Mutational analysis of a minibinder against an archaeal histidine phosphatase superfamily protein

The target was a histidine phosphatase superfamily protein, or possibly one domain of it, from an unclassified archaeon. The site combined exposed loops with a largely hydrophobic helical surface bordered by charged residues. All structures and binding effects below came from computation, not experiment.

Target sequence: MSEYKITRWDINDKIPKEGILLIRHGPREGGSFPTRTTPLSEEGRFATLNFGKQWDRHKPNCIVVSPVPRCSETGKLIKKGANWEISIYESNMLGNPGPFMVDLKLFEKTIKCPNHRDLRYYLRRHIEGYDVPGMLHRDLGSRRLLSDLTYFNDRGGLTLAISHDSIIAAILASDGNNAKPWPEPLCGATIRF

Starting binder sequence: MTADEFEEELDKLKEKVNKSGISDEEGEKKIVEFMKKFLDESDDEEDNKKALKIIANFLFLRY

Structure prediction before any mutation:
Amino acid sequence: MSEYKITRWDINDKIPKEGILLIRHGPREGGSFPTRTTPLSEEGRFATLNFGKQWDRHKPNCIVVSPVPRCSETGKLIKKGANWEISIYESNMLGNPGPFMVDLKLFEKTIKCPNHRDLRYYLRRHIEGYDVPGMLHRDLGSRRLLSDLTYFNDRGGLTLAISHDSIIAAILASDGNNAKPWPEPLCGATIRF
Amino acid sequence: MTADEFEEELDKLKEKVNKSGISDEEGEKKIVEFMKKFLDESDDEEDNKKALKIIANFLFLRY
Repeated sequence: MSEYKITRWDINDKIPKEGILLIRHGPREGGSFPTRTTPLSEEGRFATLNFGKQWDRHKPNCIVVSPVPRCSETGKLIKKGANWEISIYESNMLGNPGPFMVDLKLFEKTIKCPNHRDLRYYLRRHIEGYDVPGMLHRDLGSRRLLSDLTYFNDRGGLTLAISHDSIIAAILASDGNNAKPWPEPLCGATIRF
Repeated sequence: MTADEFEEELDKLKEKVNKSGISDEEGEKKIVEFMKKFLDESDDEEDNKKALKIIANFLFLRY
């Protein structure tokens, strides 16, 4: 078991030489309620490609992405912009649904509860470190994700991981960071071992 | 209704809500009501399991 140090990272910060750089996918098409297949916007594709083109540090040894198509496309565009010859892997710990859903029957009971809480309430409670029936506690689920990313970083150097804002917010909160504001597109956290 | 049909209809509902100009609160209520209706009416354990994953994705992938 390794201790981790998790630090907020935004696009203006220096890209780390080693560890994990965990970022949210690029800007997506609008609407309050995306589907699993909602793509990156045209502007988002351009911004993501440029993020890769402007990468001026050591290349990552690999990219790991949430299987959600906009995350996969983000990884591909960064790789293309930077002109890397590295592998892209998928992990369900990064999304679809991520590391925090463990008991679907109990989760069903939670969402059917007559107290009429909206789903955002449950997500906020989870990120704040409270138990939500059906979900794995924030800190335990964050450890599941970090263990998975450590596997992809087993050769050292840098691993680039692409996920979703709520998952990254929970990761930040698990190490004492302020989760708010949740990460903007292409922003997130660094994880040092 | 199968889980695949549930996801397809849910996506159609999301598109309708996104274009309608109603508030996010009203839109979420419509979406959650549809989700609960499916879970209440479905008898198939595998369809329910898949639907709950789709609902979990709604929770974690929306923001």

The 63-residue binder had three helices and a short C-terminal loop. Helix 1 lay along target residues G31 to R36, helix 2 ran from target F33 to K112, and helix 3 faced target M101, F107, L119 and L123. Each mutant was built on the current lead, initially this design, and compared with it.

1. The I31L/L52I/L61M mutant was predicted to bind about as well as the current lead. The isomer swaps in helices 2 and 3 preserved the contacts of position 31 with target F33 and of position 52 with target L104 and E108. In helix 3, M61 kept target R70 and H164 and also reached V68, G95 and N96, without evident benefit. The mutations were not retained.

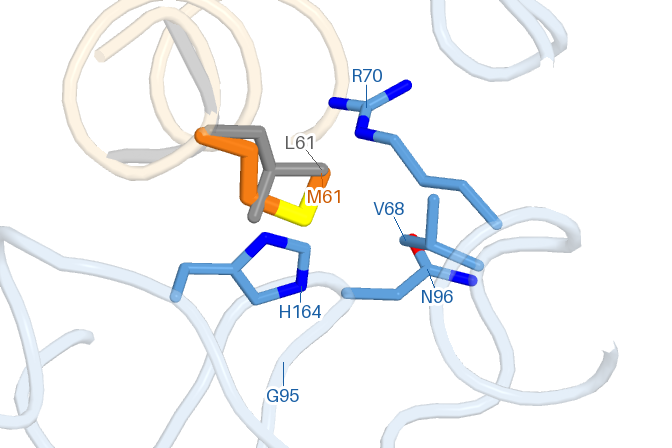
Binder L61M beside target V68, R70, G95, N96 and H164, with the old side chain gray, the new one orange and target residues blue. Only one of the repeated predictions is pictured each time, with dashes for its possible hydrogen bonds; the discussion ignores those that don't recur across predictions.

2. Predicted binding after K36F was better than that of the current lead. The helix 2 lysine had only grazed target I111 and K112, whereas phenylalanine packed against both and against R117. The ring probably suited the isoleucine and the aliphatic stems of the basic residues, while removing a positive charge from their vicinity. This mutant became the current lead.

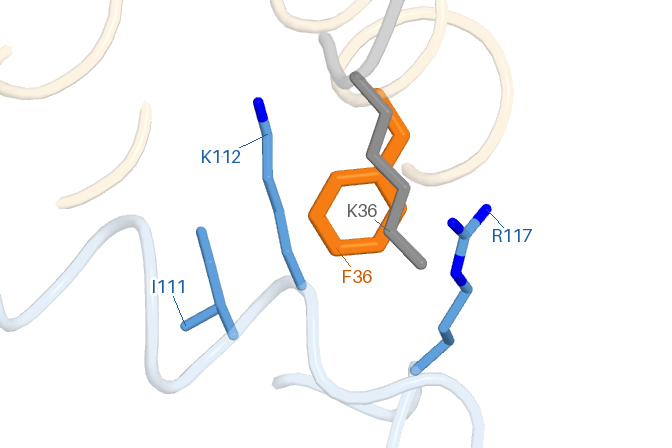
Binder K36F with target I111, K112 and R117.

3. Next to the current lead, the D11E/E25G/L59F mutant was predicted to bind worse. In helix 3, F59 kept the leucine's contacts with target F107, L119 and L123 and added M101, Y122 and M135. In helix 1, E11 gained a hydrogen bond to target T35, but binder K14 lost its hold on target F33 and P34. G25 gave up a marginal contact with target R120 and may have destabilized helix 2. The cause could not be isolated, and the mutant was discarded.

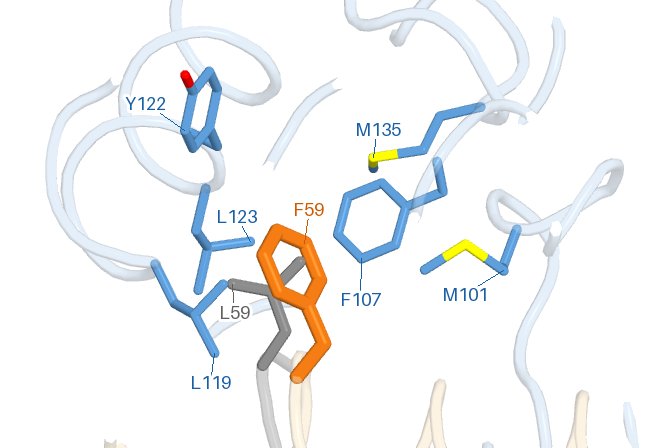
Binder L59F with target M101, F107, L119, Y122, L123 and M135.

4. Modelling indicated that K14E/L59P/F60H greatly weakened the interface. No reliable bound structure emerged. In the current lead, binder K14 had engaged target F33 and P34, L59 had lain against target F107, L119 and L123, and F60 had filled a pocket including target F100, L123, M135 and I167. Proline could have disrupted helix 3, and histidine was probably too polar for that pocket. None of the mutations was kept.

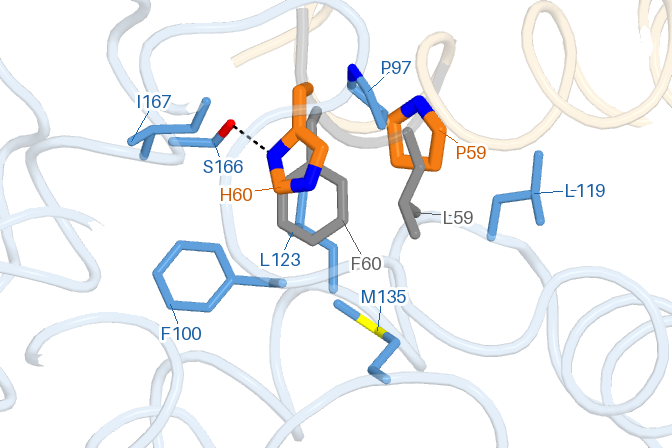
Binder F60H and L59P with target P97, F100, L119, L123, M135, S166 and I167.

5. The predicted outcome of L61D/Y63F for target engagement was essentially no change. D61 stayed against target H164, kept the backbone hydrogen bond to R70, and added hydrogen bonds to H164 and the N96 backbone. In the terminal loop, F63 remained on target W182, its backbone bonding to target H25 instead of R24. The cost of desolvating aspartate may have offset the new bonds. The current lead was unchanged.

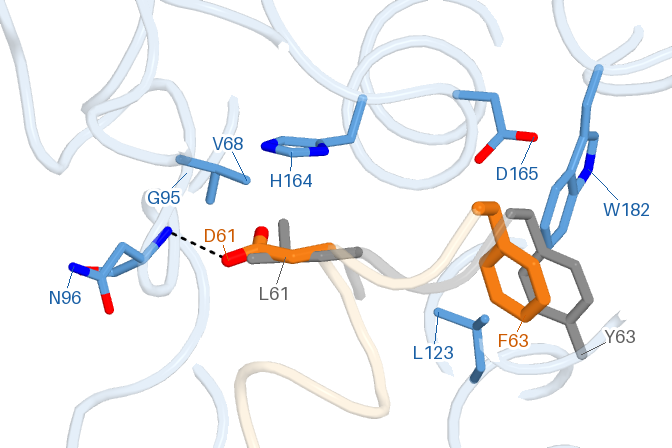
Binder L61D and Y63F with target V68, G95, N96, L123, H164, D165 and W182.

6. When D24N, E25K and F60N were introduced, predicted binding fell sharply. The mutant could not be placed on the target with confidence. In helix 2, D24 had hydrogen-bonded to target S32 and E25 had lain near target R120, which a lysine might repel. Asparagine at 60 was also a small, polar substitute for a ring surrounded by hydrophobic target residues. The mutant was rejected.

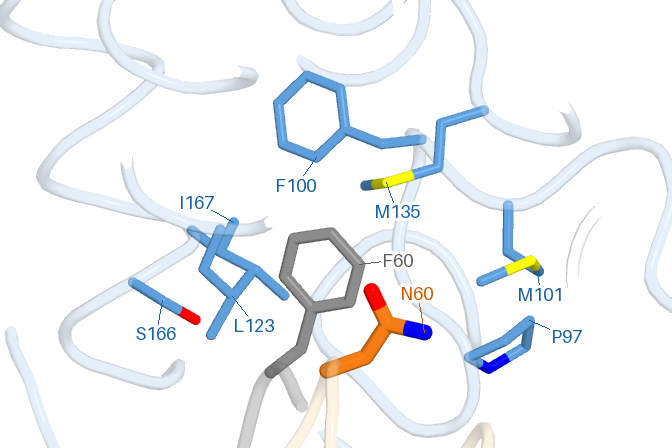
Binder F60N with target P97, F100, M101, L123, M135, S166 and I167.

7. The D40L/F60Y/L61M mutant was predicted to bind the target less well. In helix 2, L40 replaced a salt bridge to target K112 with simple packing. Y60 retained most of the pocket contacts and hydrogen-bonded to target H126, while M61 lost the backbone bond to target R70. Losing the salt bridge or burying a hydroxyl could each have contributed. The mutations were dropped.

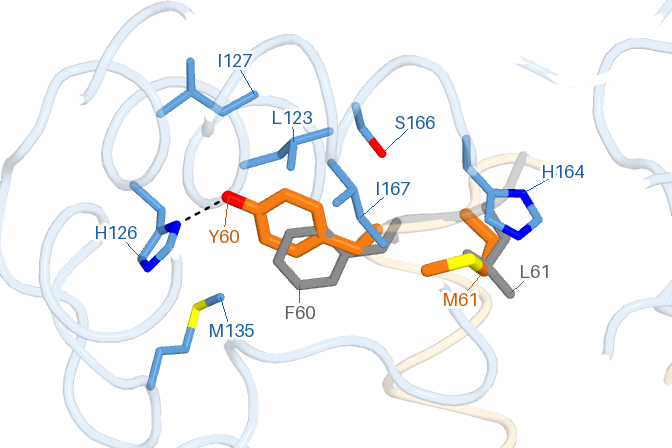
Binder F60Y and L61M with target L123, H126, I127, M135, H164, S166 and I167.

8. Computed binding after F36L/L39S/N57D was worse than that of the current lead. L36 still touched target I111 and K112 and added E108, but no longer reached R117. Nearby, S39 exchanged packing on target K112 for a hydrogen bond to E108. In helix 3, D57 bonded to target N96 but left P97. Reduced hydrophobic coverage by helix 2 was a plausible cause, and the mutant was set aside.

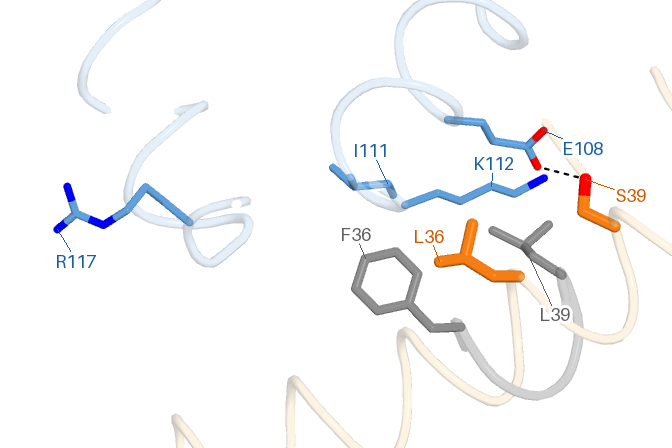
Binder F36L and L39S with target E108, I111, K112 and R117.

9. Relative to the current lead, the D24G/F36S/F60L mutant was expected to bind far worse. G24 lost the hydrogen bond to target S32, and S36 only brushed target I111. L60 kept target M101 and the backbone bond to S166 but lost F100, L123, H126, M135 and I167. Hydrophobicity alone thus appeared insufficient to fill this pocket, although the other losses confounded the comparison. Nothing was carried forward.

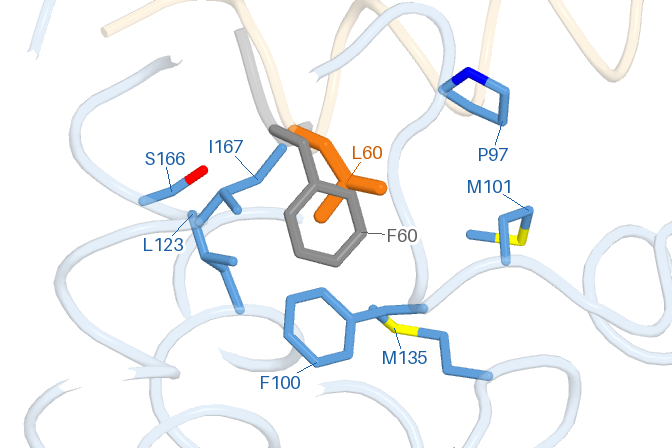
Binder F60L with target P97, F100, M101, L123, M135, S166 and I167.

10. In the model, A56F/L59F strengthened the interface. The helix 3 alanine had touched only target M101, whereas F56 also covered P97, F107 and M135, apparently filling vacant hydrophobic space. F59 packed only on target L119, giving up F107 and L123. These contacts, and the presence of L59F in unfavorable mutant 3, pointed toward position 56, but A56F was not tested alone. The double mutant became the current lead.

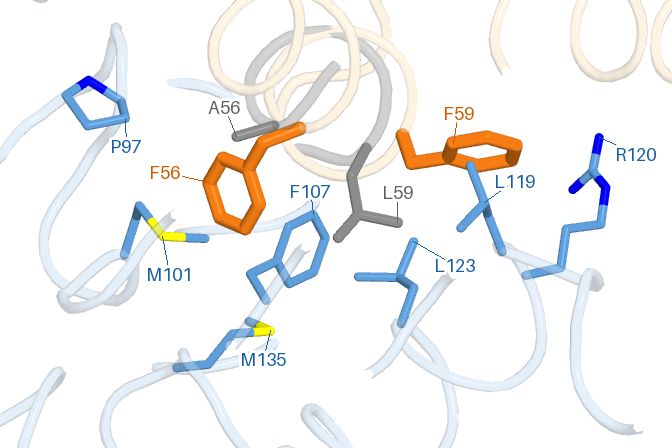
Binder L59F and A56F with target P97, M101, F107, L119, R120, L123 and M135.

11. The computed effect of N18I/L39I on target engagement was a large loss. No dependable complex was obtained. In helix 1, N18 had packed on target G31 and F33 and hydrogen-bonded to the backbone of S32 and F33, bonds that an isoleucine side chain cannot make. Binder L39 had rested on target K112, where a β-branched replacement may have fitted poorly. Neither mutation was adopted.

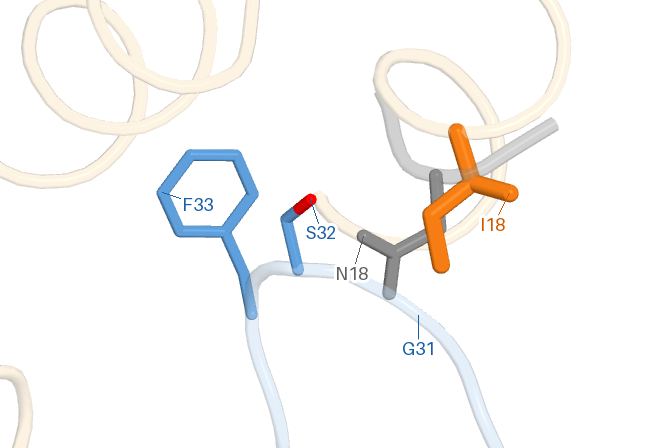
Binder N18I, laid onto the earlier design's pose, with target G31, S32 and F33.

12. With D11L, E28A and F56L in place, predicted binding dropped steeply. The binding mode was too uncertain to analyze. Binder D11 had packed on target T35, and E28 in helix 2 had contacted target F33 and formed a salt bridge with R120. Alanine probably lacked the reach for these partners, and leucine would likely cover less of the target patch beneath F56. The current lead was retained.

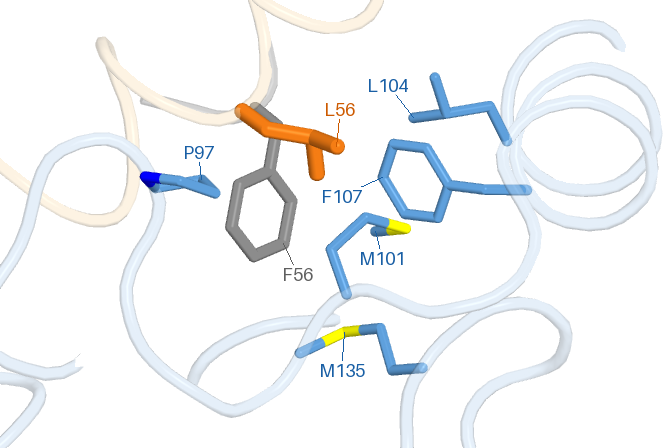
Binder F56L with target P97, M101, L104, F107 and M135.

13. The E28G/K53R/F60S mutant was predicted to bind much more weakly. G28 lost target R120 and scarcely met F33. S60 kept the backbone bond to target S166 but none of the pocket packing. In helix 3, R53 traded a faint contact with target L104 for P97 and the N96 backbone, which apparently could not compensate for the two truncations. The mutant was not pursued.

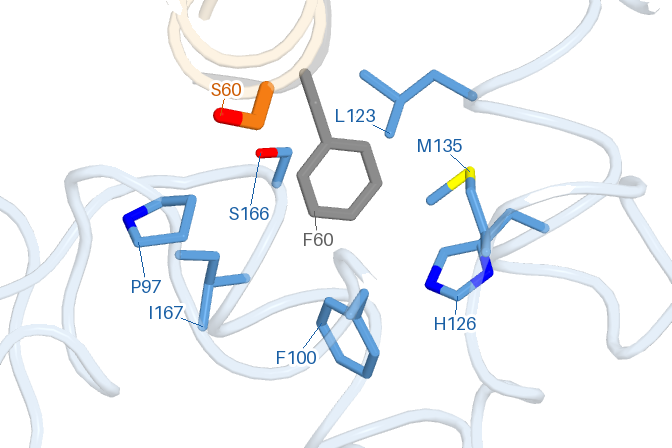
Binder F60S with target P97, F100, L123, H126, M135, S166 and I167.

14. Modelled binding after E25D/F60M/R62G surpassed that of the current lead. D25 formed a salt bridge with target R120, where E25 had made no stable contact. M60 preserved packing on target F100, L123, H126 and I167 and the backbone bond to S166, suggesting that a long, flexible, nonpolar chain could replace the ring. G62 surrendered a salt bridge to target D165 but may have freed the terminal loop. Their contributions were not separated, and all three entered the current lead.

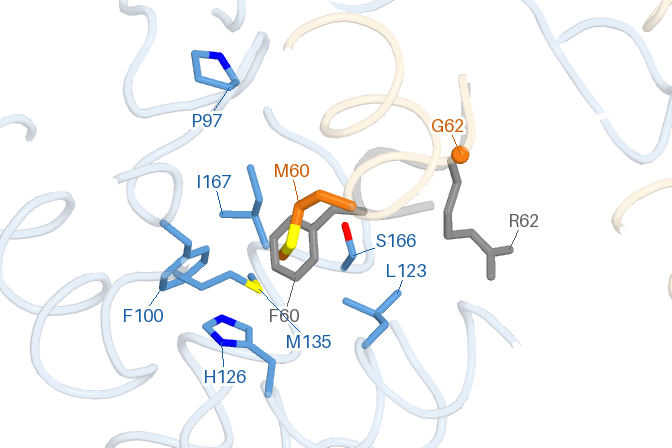
Binder F60M and R62G with target P97, F100, L123, H126, M135, S166 and I167.

15. Compared with the current lead, the E28L/K49N/Y63L mutant was predicted to bind better. L28 packed on target F33 and R120, sacrificing the R120 salt bridge and a bond to the L119 backbone but removing a negative charge near target D118. Position 63 moved from target P34, T35, R36 and V68 to the more hydrophobic surface at L119, R120 and L123. Position 49 remained peripheral, near target L104. Charge relief and repacking could both have helped, and the mutant became the current lead.

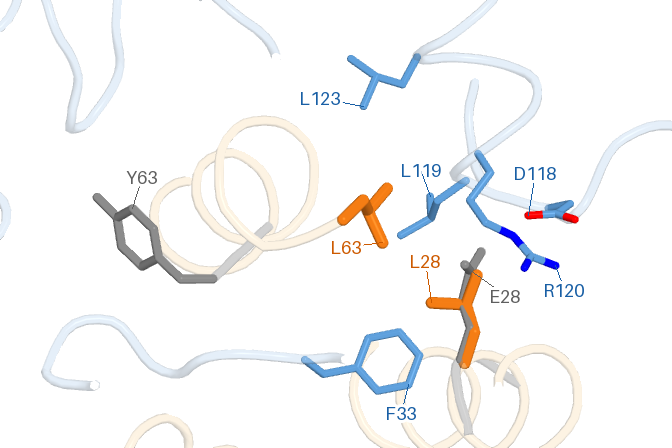
Binder Y63L and E28L with target F33, D118, L119, R120 and L123, the old binder laid onto the new pose.

Mutant 15 was the best design overall, with a confidently modelled interface and predicted binding far better than at the start. It carried E25D, E28L, K36F, K49N, A56F, L59F, F60M, R62G and Y63L.

Final binder sequence: MTADEFEEELDKLKEKVNKSGISDDEGLKKIVEFMFKFLDESDDEEDNNKALKIIFNFFMLGL

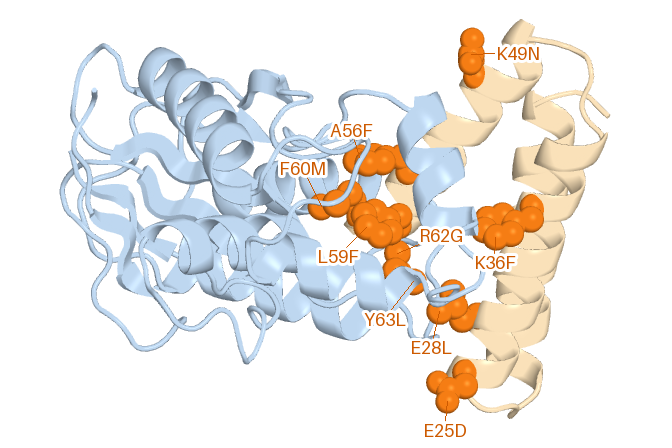
The final complex, with the target pale blue, the binder pale orange and side chains differing from the start as orange spheres.

The predictions favored large nonpolar side chains at the center of this site: phenylalanine at binder 36 against target I111, K112 and R117, phenylalanine at 56 and 59 over the surface around target F107 and M135, and methionine or phenylalanine at 60 beside target F100 and L123. Leucines at binder 28, 39 and 63 extended this packing. At the rim, they favored retaining binder K14 and N18 on the target F33 loop, with aspartates at 24, 25 and 40 facing target S32, R120 and K112. Position 61 tolerated varied chemistry. Only K36F was tested alone, so the other preferences remained inferences. On that basis, the predictions argued against polar residues or leucine at 60, smaller side chains at 36 and 56, alanine or glycine at 28, proline in helix 3, and removal of the hydrogen bonds from binder N18.